Side-chain preferences of a minibinder against a bacterial glutamine amidotransferase

The surface that this minibinder covers on a bacterial glutamine amidotransferase is built from three stretches of chain. One offers a tryptophan among aliphatic side chains, another mixes leucines with an asparagine and an arginine, and the third presents a loop phenylalanine near basic residues. The 69-residue binder lays two helices across them.

Target sequence: MSSKHKILIPLPSEDFDPSEAAIPWKVLKENDFEVVFATPDGKPAKADFRMLTGKGLGIWKLILIAHKNARAAYQEMSKDSNFLNPISYKDLKPENFSGVILPGGHAPGMKEYLESKILQNFVGAFFATGKPLGAICHGVVLAARSKLPGTDQSILFGKKTTALLKSQEMAAWNLTRLWLGDYYRTYSQSVEDEVKANLKDPKDFHFGPKPIFRDNHKKIKRGHSLTDGNYVSSRWPGDAHSFVNSFMKLF

Starting binder sequence: GEAEEARKSVAAGALIDYLDNLMKQITATVEAGASPANRRRVARLQRKVMKALRKLKRIFDAEERAKDQ

All structures and changes in binding described here are computed predictions, not measurements. Each variant is compared with the parent, the best design up to that point.

The first variant changes K to D at position 67, in helix 2, where lysine rests against the target's N216. The predicted effect is positive, and this becomes the parent. D67 hydrogen-bonds to N216 and forms salt bridges with target K219 and R222, so the charge reversal probably suits this basic patch.

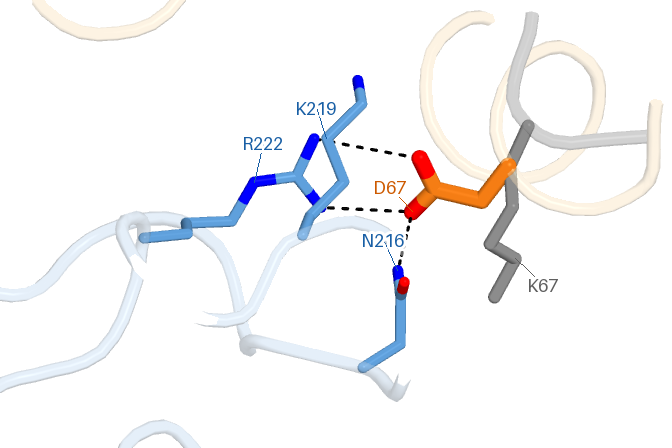
K to D at position 67, with the old side chain in gray, the new one in orange, and target N216, K219 and R222 in blue. Only one of the repeated predictions is pictured each time, with dashes for its possible hydrogen bonds; the text counts only contacts that most of the models share.

Also in helix 2, V to L at position 49 enlarges a residue lying against target W60. The predicted effect is neutral, and valine stays. Leucine meets the same ring, and binder D20 gains a backbone hydrogen bond with target N174, without evident benefit.

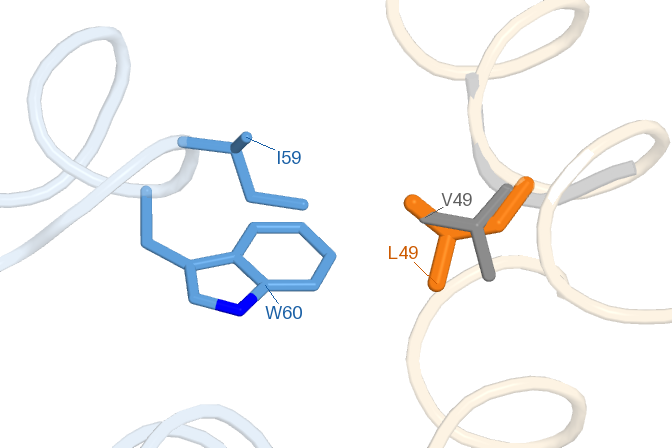
V to L at position 49, with target I59 and W60.

In helix 1, K to L at position 8 replaces a lysine that leans on target F213. By the model, binding is about as likely as before, so the parent stands. Leucine keeps that contact, while binder D67 loses its bridge to target K219.

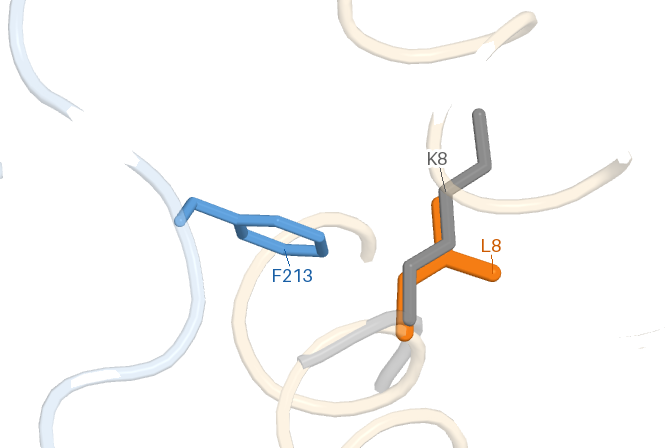
K to L at position 8, with target F213.

D to W at position 67 exchanges the aspartate linked to target N216, K219 and R222 for a large ring. The prediction hardly moves, and aspartate is retained. Tryptophan lies against target H67, N69, D215 and N216; binder E64 gains a hydrogen bond to target H67, and binder L53 leaves target L62. Broader packing may offset the lost charge pairing.

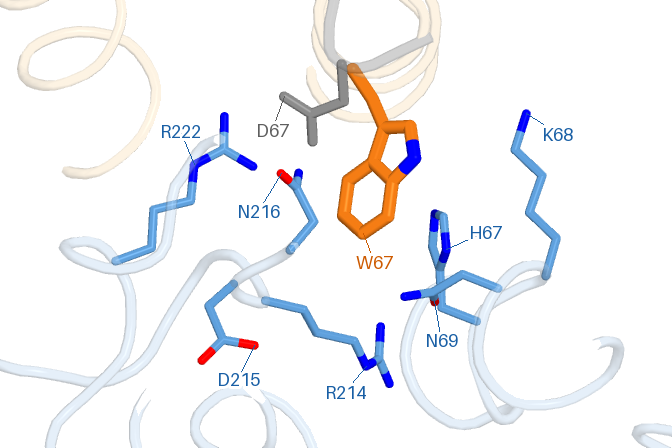
D to W at binder position 67, with target residues including H67, N69, D215, N216 and R222.

D to W at position 17, in helix 1, replaces the salt-bridge partner of target K210. The variant is no more or less likely to bind, by the model, and is set aside. Tryptophan finds no lasting contact, suggesting that the bridge contributes little.

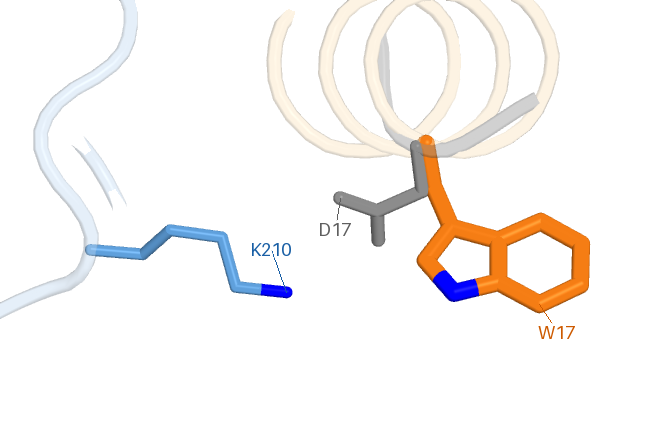
D to W at position 17, with target K210.

K to M at position 8 again alters the lysine beside target F213. The predicted effect is negligible, and lysine remains. Like leucine, methionine touches F213 while the bridge from binder D67 to target K219 disappears. The aliphatic part of lysine may already supply enough packing.

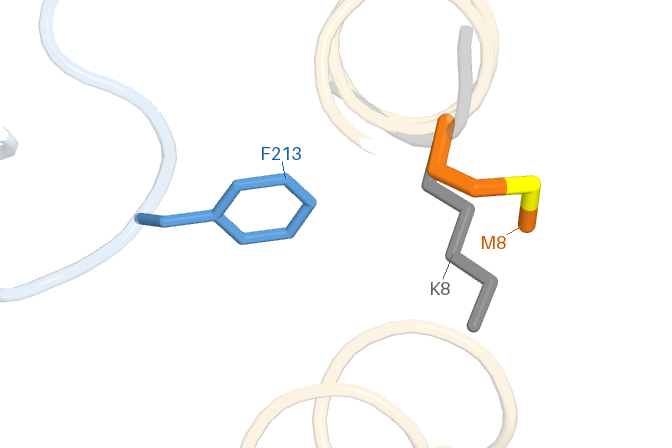
K to M at position 8, with target F213.

L to K at position 19 puts a charge where a helix 1 leucine meets target W60. By the model, this variant is far less likely to bind, and it is dropped. No reliable placement on the target emerges, plausibly because burying a charge against this hydrophobic patch is costly.

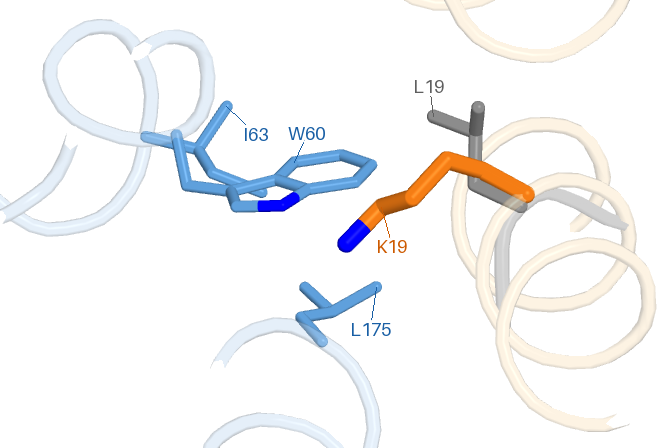
L to K at position 19, with the variant laid onto the parent's pose beside target W60, I63 and L175.

E to Y at position 63 changes a helix 2 glutamate that touches target F213 and pairs with R222. The predicted effect is negative, so the parent is kept. Tyrosine contacts both residues, and binder E64 hydrogen-bonds to target H67, but binder E5 and S9 lose F213, and D67 loses target K219. The bulky ring may displace its neighbours.

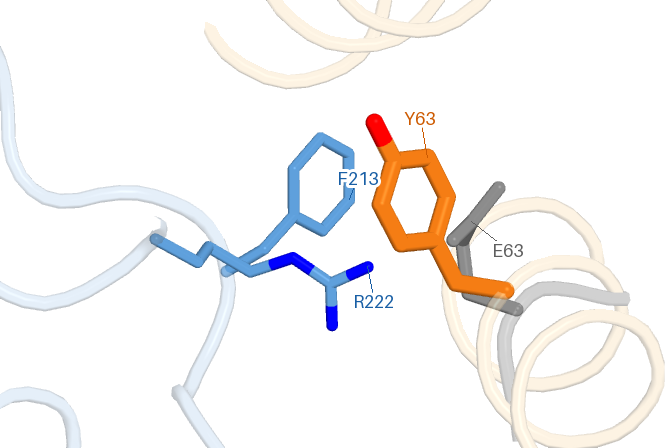
E to Y at position 63, with target F213 and R222.

T to E at position 27 replaces a helix 1 threonine resting on target L178. The predicted effect is strongly negative, and threonine stays. Glutamate still touches L178 and bridges to target R177, while binder E31 loses its own bridge there. The two acids probably compete, and a charge beside leucine may add a penalty.

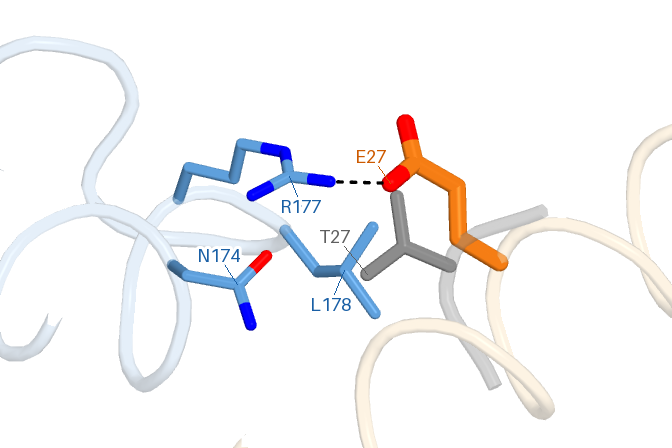
T to E at position 27, with target N174, R177 and L178.

L to M at position 19 swaps the leucine against target W60 for a more flexible side chain. Predicted binding is essentially unchanged, and leucine is kept. Methionine preserves the contact; set beside the lysine result, this suggests that hydrophobic character matters more here than exact shape.

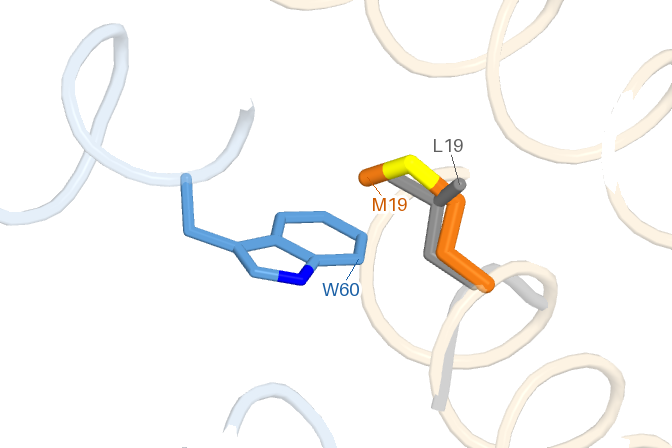
L to M at position 19, with target W60.

D to Y at position 61 alters a helix 2 aspartate with no persistent target contact. Binding becomes much less likely, by the model, and the edit is discarded. Tyrosine makes no stable contact either, yet binder E5, E31 and L53 lose target F213, R177 and L62, respectively. The binder may shift, though local contacts do not explain why.

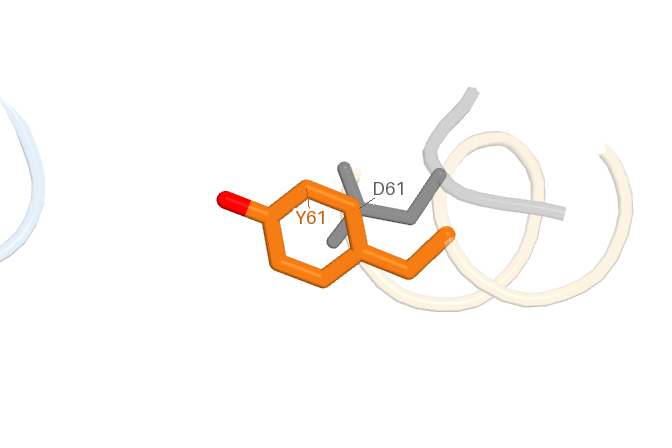
D to Y at position 61, with the parent laid onto the new pose and no target residue near enough to draw.

A to L at position 12 enlarges a helix 1 alanine that only grazes target I212. The variant is less likely to bind, by the model, so alanine remains. Leucine reaches I212 and F213, and binder D20 and F60 gain contacts with target N174 and L62. However, binder E5 and S9 lose F213, M50 loses target I59, and K8 approaches the like-charged target R222. The extra bulk seems to reseat the binder unfavorably.

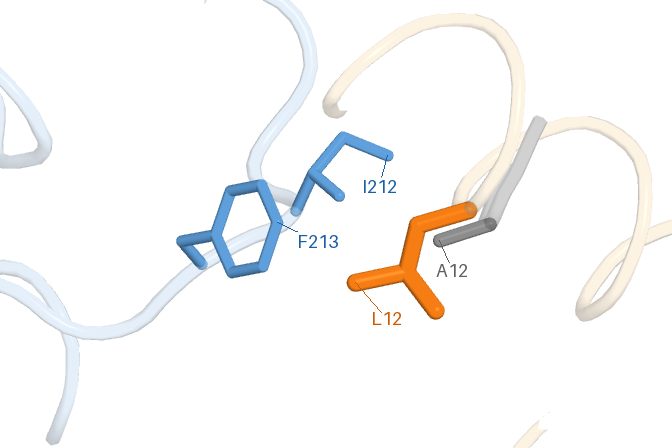
A to L at position 12, with target I212 and F213.

E to V at position 63 puts a short, branched side chain in place of the glutamate contacting target F213 and R222. The predicted effect is positive, and this variant, still carrying D67, becomes the parent. Valine keeps F213 without the R222 bridge, and binder D67 loses target K219. Given the tyrosine result, compact nonpolar packing appears to suit this site.

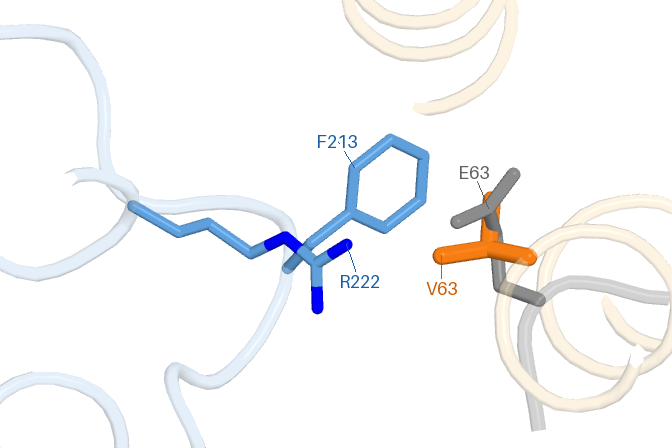
E to V at position 63, with target F213 and R222.

D to N at position 17 removes the charge that pairs with target K210. The predicted effect is neutral, leaving the parent in place. Asparagine scarcely reaches K210, which, as with tryptophan, implies a dispensable bridge.

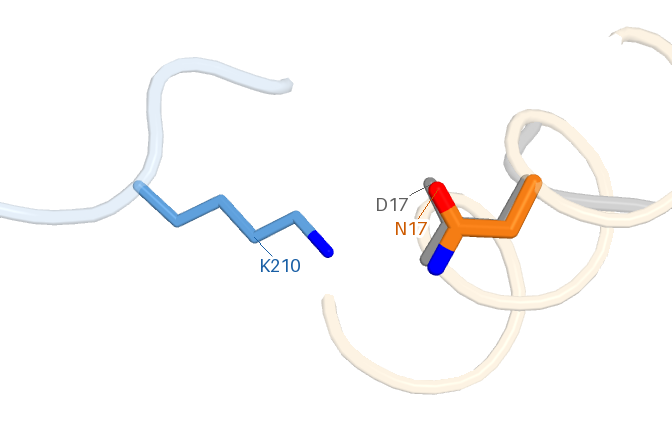
D to N at position 17, with target K210.

M to S at position 23 shortens a helix 1 residue spanning target W60 and L175. By the model, binding is about equally likely, and methionine is retained. Serine touches only L175; other binder residues may cover W60 well enough.

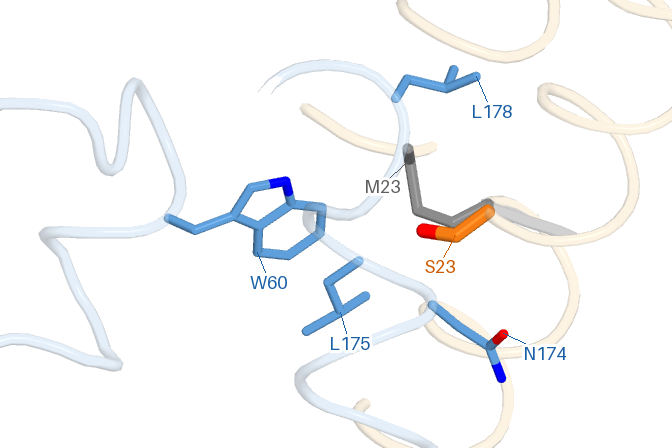
M to S at position 23, with target W60, N174, L175 and L178.

L to H at position 53 changes a helix 2 leucine seated among target I59, W60 and L62. This variant is more likely to bind, by the model, and takes over as parent. Histidine keeps those contacts and hydrogen-bonds to the backbone of target I59, while binder L56 moves from target I63 to L62. Adding a polar anchor without sacrificing packing is the likely advantage.

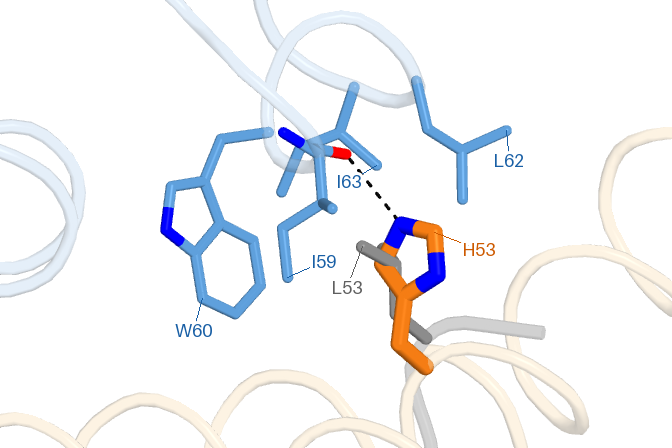
L to H at position 53, with target I59, W60, L62 and I63.

E to F at position 5 replaces a helix 1 glutamate that touches target F213 and bridges to R222. Little changes in the prediction, and the edit is not kept. Phenylalanine lies against both, and binder I16 reaches target I212, but binder K8, S9 and I59 all lose F213. The gains and losses may cancel.

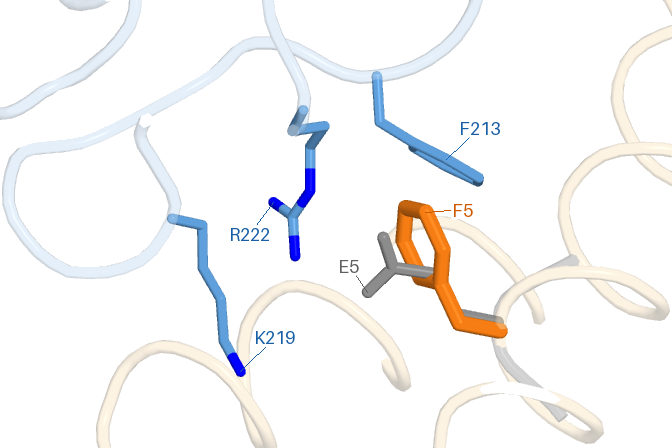
E to F at position 5, with target F213, K219 and R222.

The best design overall combines H53, V63 and D67. By the model, it is far more likely to bind than the starting design, and its interface is predicted with confidence.

Final binder sequence: GEAEEARKSVAAGALIDYLDNLMKQITATVEAGASPANRRRVARLQRKVMKAHRKLKRIFDAVERADDQ

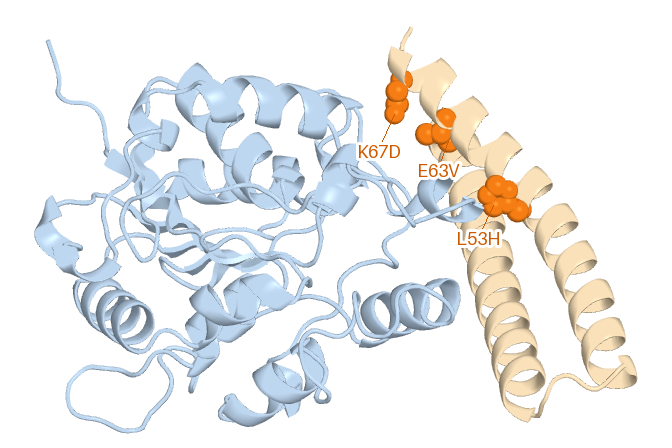
The whole final complex, with the target in pale blue, the binder in pale orange and side chains that differ from the start as orange spheres.

The predictions favor a binder that covers the target's W60 and F213 with mostly nonpolar side chains and adds well-placed polar bonds. Around W60, this means a hydrophobic residue at binder position 19, either leucine or methionine, and a histidine at 53 that both packs and reaches the target backbone. Around F213, which binder I59 and F60 also contact, they favor compact residues: alanine at 12 and valine at 63. At 67, aspartate is preferred to lysine beside the target's basic residues, with tryptophan doing about as well as aspartate.

Binder positions 5, 8, 17, 23 and 49 tolerate the substitutions tried. The predictions argue against lysine at 19, an acid at 27 beside E31, added bulk at 12 or 63, and tyrosine at 61, even though that position lies outside the contact surface.